# Mutations in a nanobody designed against a DUF3108 protein

The target is a DUF3108 domain-containing protein from Hydrocarboniphaga.

Target sequence: MAIPASALSPELLVSTTTQYEVYRDNKQLGVGKIELKPAGTPDCWSYSQEAYPSAWLRWLSGDILEQSHVCVVDGQLRPVAYRYNRSGVGASKENFSLRFDWPKKEVVYQNGDVKPLTDGIVDRLSMQLVLRDWLLSEQAATGKEPIGTKEVKFADRKKIDSYVFQIKAHEEVKTPAGTFKTTRLDRIDNDKRRAQFWLSPDNGYIVVKAEQQKEDDPPLKLLLKKMPTTSPTNSK

Starting nanobody, numbered sequentially rather than by an antibody scheme: QLQLVESGGGLVQAGGSMRLSCAASRNIRNFYIGWHRQAPGKQRELVAKIHKTNPNYADSVKGRFTISRDNTKNTVYLQMNSLKVEDTAVYYCAAYDPKTPEQYWGQGTQVTVSS

Computed backbone of the complex, before any changes:
């Protein structure tokens, strides 16, 4: 049985710029920016994430720039293109891009590999929009703090992959931008690669804190640097 | 703590070759290792890096320089071939432990390429 697609939450697609401080082991290692803006065609948006590591970490990773071109089709987010770019030594080995061919049901990698594309598959960036929409919709439907789990399938560097997120807590978080009530999502599908996101219901479930950790490495942490800026858009 | 000591620098004519060594005071098997250089009045730049067996090079040295390591001797090498005057710099070995936010630098070795 196919369940009809629901409309996206009206708070989701608003032009927004959000700035972050990046930490490891309580030391600031750089800054980051997330931006959502109209893509110049109706119903399409550019969602980008930029990371600017500090000087010593920069020779390992360079600056990191990601962008998703995503459109709304039948009330669903459908990515069209995704790219990941690094600057610096060895950057060409790490760069990649994806194209989503919805008529042919194919994800096409820059190297020519093709993977099957099914409804609901997104990219690594547009996954964040899917999670935010999920939380906005749950709160709107119930009027209460959301609970539950969400599986998100996405096209990753070499394969279609899947993460499972679970709402684990509703807690306050202190950031450079202030103190926020949050809903915390924990990734639960992998015990060696942990990820947690603290999203603010009072601010459209933007991320105010994030942590990720590979095995026993010190976690990488993002904290909201200042309140996001928003602007009215001419897109629908 | 980790100490890094570079050696092998000196004077060489353009077109020549030189091999730099970076001796580490302990096991660096899992570290990211890089060679940086700094010409007078210029900013320090990464020219080569290696993690495990995966080397990467700046475009300015690709095809001329080779980074390698000998984990039994805790030593990293930079083989420099077809040297140019613009390769003149102090060369620094650097190591980064991915498990801590610590980086380690040697004191540098001078490479001078004469025309």
């Amino acid at each position: 049985m196919a369940i009809p697609a629901s409309a996206l939450s009206p708070e989701l697609l608003v032009s927004t710029t959000t700035q972050y401080e990046v930490y490891r082991d309580n030391k600031q290692l750089g800054v980051g920016k997330i931006e959502l803006k109209p893509a110049g065609t109706p119903d399409c948006w550019s969602y980008s994430q930029e990371a600017y590591p500090s000087a010593w970490l920069r020779w390992l990773s360079g600056d990191i720039l990601e962008q998703s071109h995503v459109c709304v089709v039948d009330g669903q987010l459908r990515p069209v293109a995704y790219r990941y770019n690094r600057s610096g030594v060895g950057a060409s080995k790490e760069n990649f891009s994806l194209r989503f061919d919805w008529p042919k049901k194919e994800v096409v990698y820059q190297n020519g590999d093709v993977k099957p594309l099914t409804d609901g598959i997104v990219d690594r960036l547009s996954m964040q929009l899917v999670l935010r929409d999920w939380l906005l919709s749950e709160q709107a439907a119930t009027g209460k703090e959301p609970i539950g789990t969400k599986e998100v399938k996405f096209a990753d560097r070499k394969k279609i992959d899947s993460y499972v997120f679970q709402i684990k807590a509703h807690e306050e978080v202190k950031t450079p931008a202030g103190t926020f009530k949050t809903t915390r999502l924990d990734r639960i599908d992998n015990d060696k690669r942990r990820a947690q996101f603290w999203l603010s219901p009072d601010n459209g479930y933007i991320v105010v804190k994030a942590e990720q950790q590979k095995e026993d490495d010190p976690p990488l942490k993002l904290l909201l640097k200042k309140m996001p800026t928003t602007s009215p858009t001419n897109s629908k | 703590q980790l100490q890094l000591v570079e050696s092998g620098g000196g004077l060489v004519q353009a077109g020549g070759s030189m091999r730099l060594s970076c001796a580490a005071s302990r096991n660096i098997r899992n570290f990211y290792i890089g060679w940086h250089r700094q010409a007078p009045g210029k900013q320090r730049e990464l020219v080569a890096k290696i993690h495990k067996t995966n080397p990467n090079y700046a475009d300015s040295v690709k095809g001329r320089f080779t980074i390698s390591r000998d984990n039994t001797k805790n030593t990293v090498y930079l083989q420099m071939n077809s040297l140019k005057v613009e390769d003149t710099a102090v060369y620094y070995c650097a190591a980064y432990d991915p498990k801590t936010p610590e980086q380690y630098w040697g004191q540098g070795t001078q490479v001078t390429v004469s025309s």

All structures and outcomes described here are computed predictions, and none has been measured.

1. The first candidate makes the mutation Tyr96→Arg in the starting nanobody, which serves as the reference until a candidate outranks it. Tyr96 sits in CDR3 and rests against the target's Trp56, Trp59 and Leu60. Tyr96→Arg is predicted to leave the nanobody binding the target far less tightly. The candidate cannot be placed on the target with confidence, so its contacts are unknown. The likely cause is that a flexible, charged side chain is a poor substitute for an aromatic ring among hydrophobic neighbours.

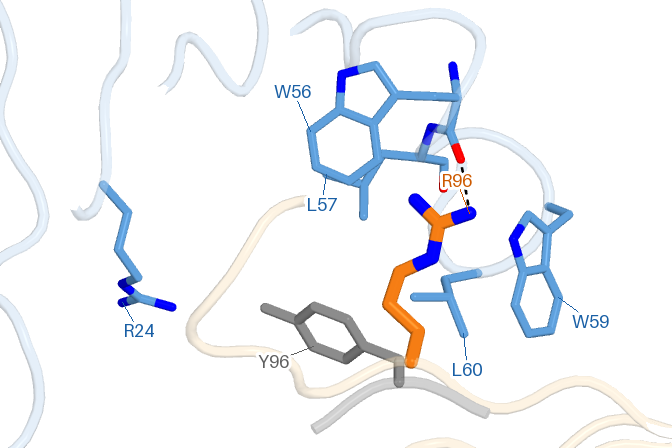
Tyr96→Arg, with the old side chain in gray, the new one in orange, and target residues including Trp56, Trp59 and Leu60 in blue. In every panel, a dashed line is a polar contact in that particular model; the text goes by what most predictions agree on, which may be fewer bonds.

2. Tyr96→His puts a different ring in place of the tyrosine that contacts the target's Trp56, Trp59 and Leu60. This candidate's modelled grip on the target is looser than the reference's. Again no reliable binding arrangement emerges. Histidine is flat and aromatic, which may explain why it costs less than arginine, but it is smaller and more polar than tyrosine and probably covers the hydrophobic patch less well.

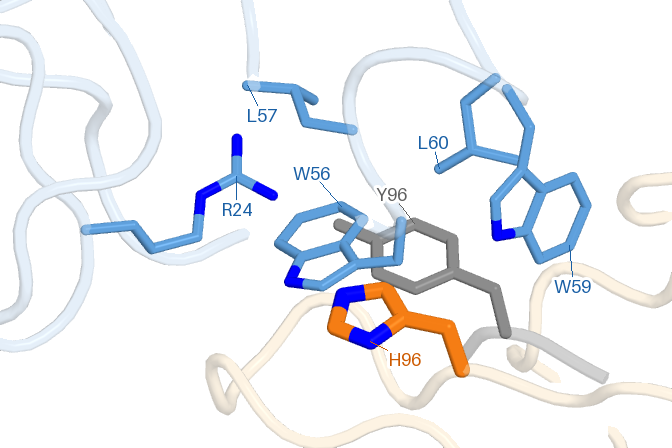
Tyr96→His, shown with the target's Trp56, Leu57, Trp59 and Leu60.

3. Lys99→Asn replaces a CDR3 lysine that forms a salt bridge with the target's Asp217. The mutation seems to hurt predicted binding, and the lysine stays. The candidate's position on the target is uncertain. A short, neutral amide has neither the charge nor the reach of lysine, so a weaker attraction to the acidic target loop carrying Asp216 and Asp217 is a plausible reason.

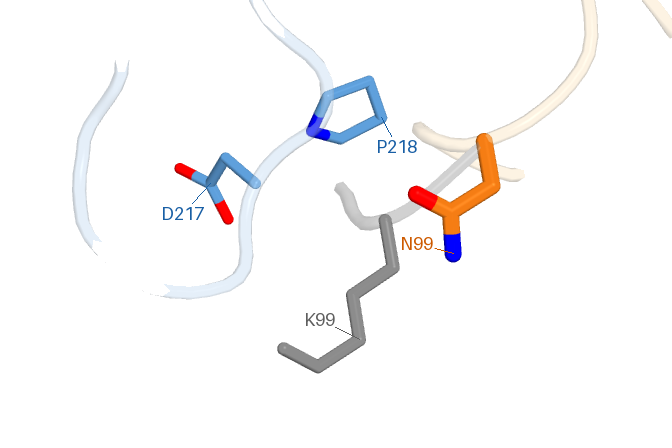
Lys99→Asn, shown with the target's Asp217 and Pro218.

4. Gly34→Pro alters a CDR1 residue that only grazes the target's Trp59. The mutation is expected to leave the nanobody binding much less tightly. No dependable complex is obtained. Proline restricts the backbone, removes an amide hydrogen and adds a ring where there was no side chain, so it may distort the nanobody's fold or crowd the target tryptophan.

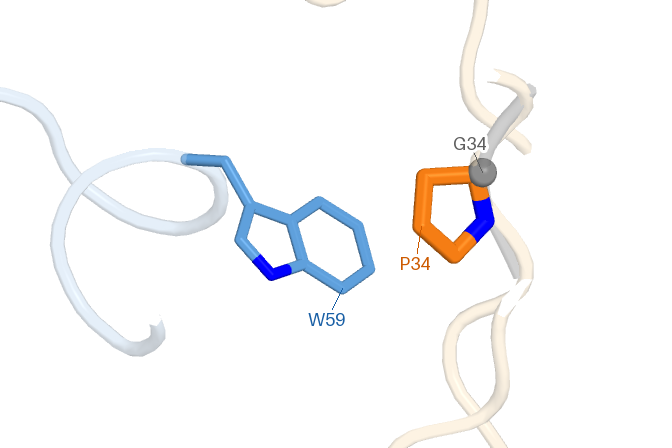
Gly34→Pro, with the candidate laid onto the reference's pose, shown with the target's Trp59.

5. Tyr57→Lys changes a CDR2 residue in marginal contact with the target's Val89 and Gly90. The candidate's computed hold on the target is weaker than the reference's. Its binding geometry is unresolved, and the tyrosine's faint contacts do not explain the loss. One possibility is that the ring supports the local structure of CDR2 in a way that lysine cannot.

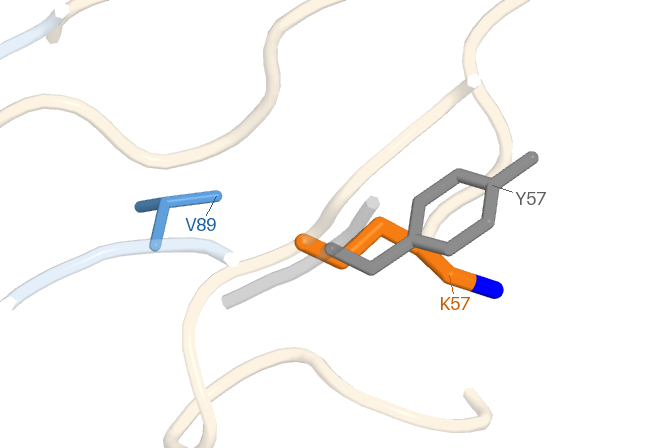
Tyr57→Lys, shown with the target's Val89.

6. Asn30→Asp introduces a negative charge at a CDR1 position that has no persistent contact with the target. The mutation seems to do nothing to predicted binding, and the reference is unchanged. The aspartate finds no lasting partner either. The two side chains are nearly the same shape, and the charge presumably lies too far from the target to matter.

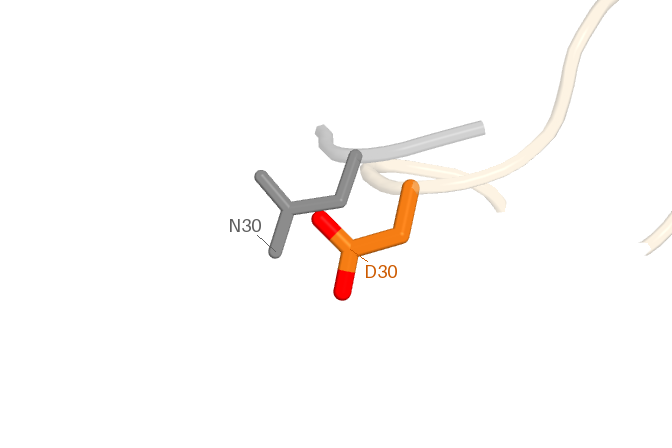
Asn30→Asp, with no target residue near enough to be drawn.

7. Thr100→Asp places a negative charge in CDR3, where the threonine does not consistently touch the target. By prediction, the mutation leaves the nanobody binding about as tightly as before, and it is not carried forward. Asp100 makes no regular contact of its own, while neighbouring Lys99 loses its salt bridge to the target's Asp217, perhaps because the new carboxylate competes for the lysine. That loss has no evident cost, which suggests that the bridge alone may not account for the result of Lys99→Asn.

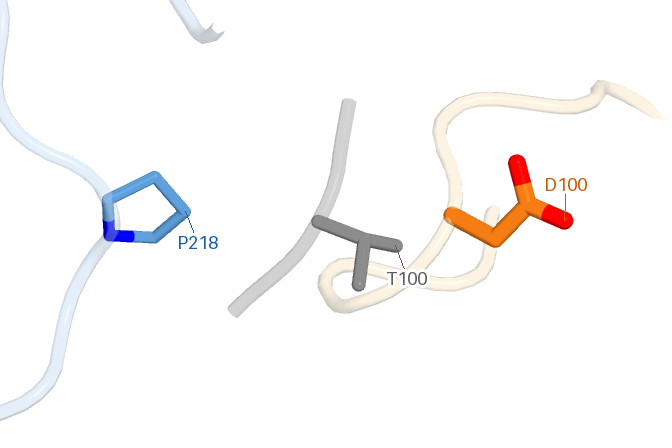
Thr100→Asp, shown with the target's Pro218.

8. Gln103→Trp substitutes a large aromatic side chain for a CDR3 glutamine that lies against the target's Trp56. The candidate's predicted grip is far looser than the reference's. It has no well-defined placement from which to read contacts. Although the nearby target surface is hydrophobic, the rigid indole is probably too bulky for the space available.

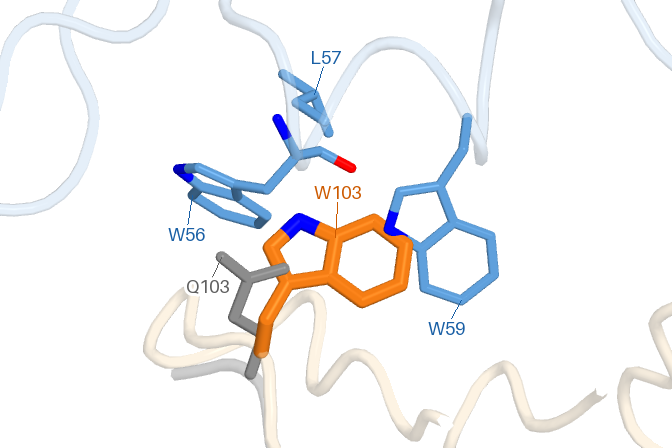
Gln103→Trp, with the candidate laid onto the reference's pose, shown with the target's Trp56, Leu57 and Trp59.

9. Ala58→Phe enlarges a CDR2 residue that just brushes the target's Val89. The mutation appears to hurt computed binding severely, and alanine is retained. The modelled complex is too uncertain to interpret. A phenyl ring in place of a methyl group may collide with the target loop or displace nearby nanobody residues, since a light contact need not mean that there is room to fill.

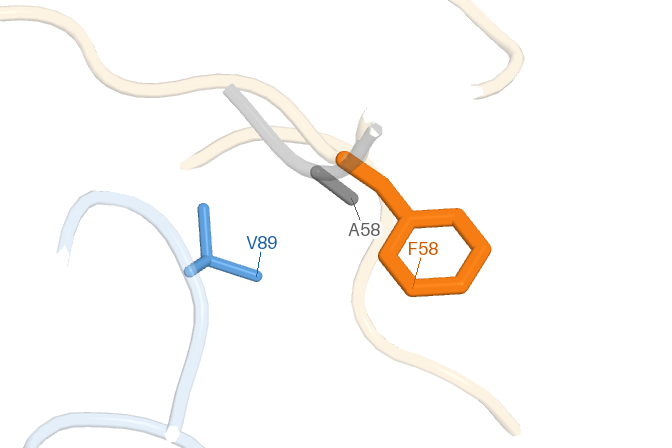
Ala58→Phe, shown with the target's Val89.

10. Gln103→Leu exchanges the glutamine beside the target's Trp56 for a nonpolar residue of similar size. The mutation is predicted to leave the nanobody binding more tightly, and this candidate becomes the reference. Leu103 touches both Trp56 and Trp59 of the target. Elsewhere, the nanobody's Lys49 gains a hydrogen bond to the backbone of target Trp59, and its Pro101 gains a backbone hydrogen bond to target Lys27 while losing contact with Trp56. Set beside Gln103→Trp, the result suggests that this site favors a hydrophobic side chain of moderate size.

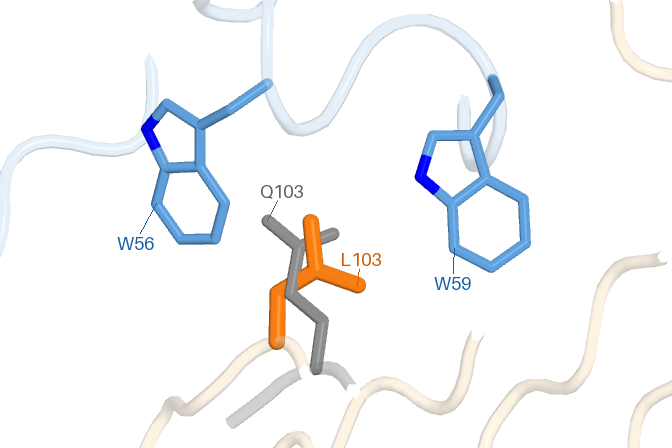
Gln103→Leu, shown with the target's Trp56 and Trp59.

11. Asn56→Val is made in the reference that now carries Leu103. The nanobody's Asn56, in CDR2, sits against the target's Val89 and Gly90 and forms a hydrogen bond with its Lys93. The candidate's modelled hold is far weaker than the reference's, so asparagine stays. No trustworthy pose is found. Valine's side chain cannot form hydrogen bonds and branches close to the backbone, and either feature could spoil the fit against this part of the target.

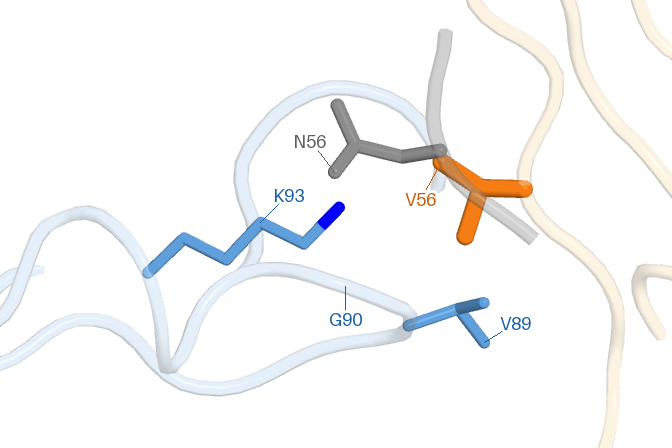
Asn56→Val, shown with the target's Val89, Gly90 and Lys93.

12. Pro101→Val replaces a CDR3 proline that leans on the target's Lys27 and makes a backbone hydrogen bond to it. The mutation seems to help predicted binding, and it joins Leu103 in a new reference. Val101 keeps both interactions with Lys27 and also reaches the target's Arg24, while the nanobody's Asn56 now packs against target Lys93. Valine may fit well along the aliphatic stems of Arg24 and Lys27, and removing the proline ring may also let the loop settle.

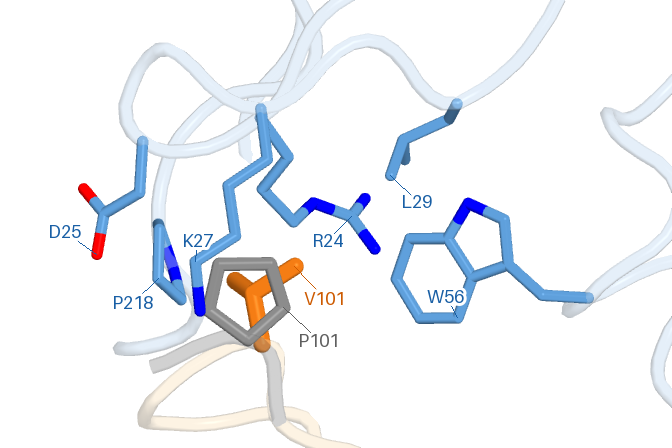
Pro101→Val, shown with target residues including Arg24, Lys27 and Trp56.

13. Thr100→Arg puts a positive charge at a CDR3 position whose backbone, in the current reference, forms a hydrogen bond with the target's Lys27. The mutation is expected to leave the nanobody binding more tightly, and the candidate, which retains Val101 and Leu103, becomes the reference. Arg100 makes the same backbone bond and nothing new, so the contacts do not explain the gain. Longer-range attraction to the target's Asp216 and Asp217 is conceivable, although the neutral result of Thr100→Asp in the starting nanobody argues against a simple charge rule.

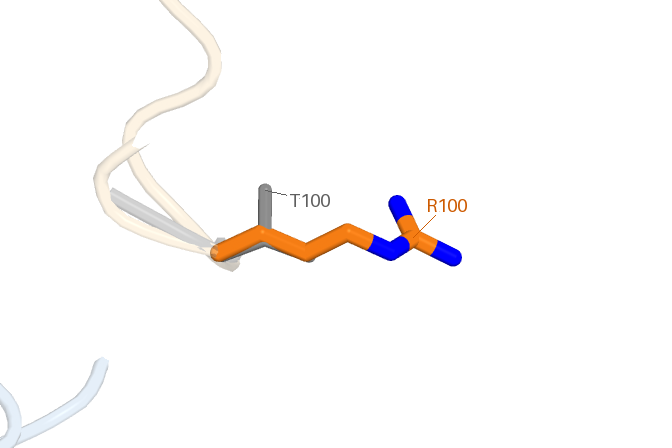
Thr100→Arg, with no target residue near enough to be drawn.

14. Tyr32→Asp replaces a CDR1 tyrosine that rests on the target's Leu60. The candidate's computed grip is far looser than the reference's, and the mutation is not kept. Asp32 still touches Leu60, so the difference probably lies in the quality of the contact. A small carboxylate covers less of the leucine than an aromatic ring does, and it is costly to strip of water beside a nonpolar surface.

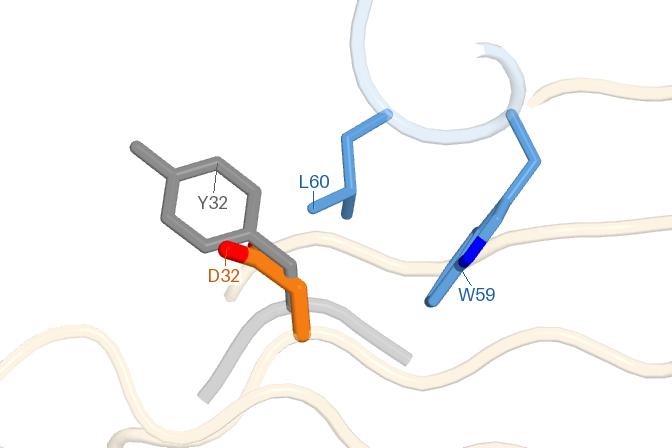
Tyr32→Asp, shown with the target's Trp59 and Leu60.

The best design overall is candidate 13, which combines Gln103→Leu, Pro101→Val and Thr100→Arg, all in CDR3. It ranks far above the starting nanobody, and its interface is predicted with confidence.

Final sequence: QLQLVESGGGLVQAGGSMRLSCAASRNIRNFYIGWHRQAPGKQRELVAKIHKTNPNYADSVKGRFTISRDNTKNTVYLQMNSLKVEDTAVYYCAAYDPKRVELYWGQGTQVTVSS

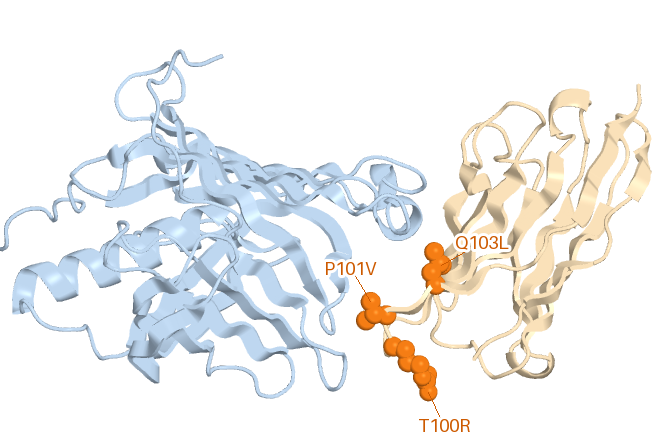
The whole final complex, with the target in pale blue, the nanobody in pale orange, and the side chains that differ from the start as orange spheres.

The predictions favor a binder that covers the target's hydrophobic patch of Trp56, Leu57, Trp59 and Leu60 with well-fitted side chains. On the nanobody, that means tyrosine rings at positions 32 and 96 and a medium-sized aliphatic residue such as leucine at 103. Its His36, Leu46 and Ala94 also contact target Trp59, and its Lys49 forms hydrogen bonds to the target backbone at Trp59, Leu60 and Val89, though no candidate tests these positions.

Around that patch, the predictions favor keeping the nanobody's polar Asn56, which, like the backbone of Pro55, bonds to target Lys93. In CDR3 they favor lysine at 99, facing target Asp217, arginine at 100, and valine at 101, against target Arg24 and Lys27. They disfavor charged or smaller polar replacements for Tyr32 and Tyr96, bulky aromatics at 58 and 103, valine at 56, asparagine at 99, lysine at 57 and proline at 34. Even the nanobody's Gly34, Tyr57 and Ala58, which scarcely meet the target, are preferred to the substitutes tried.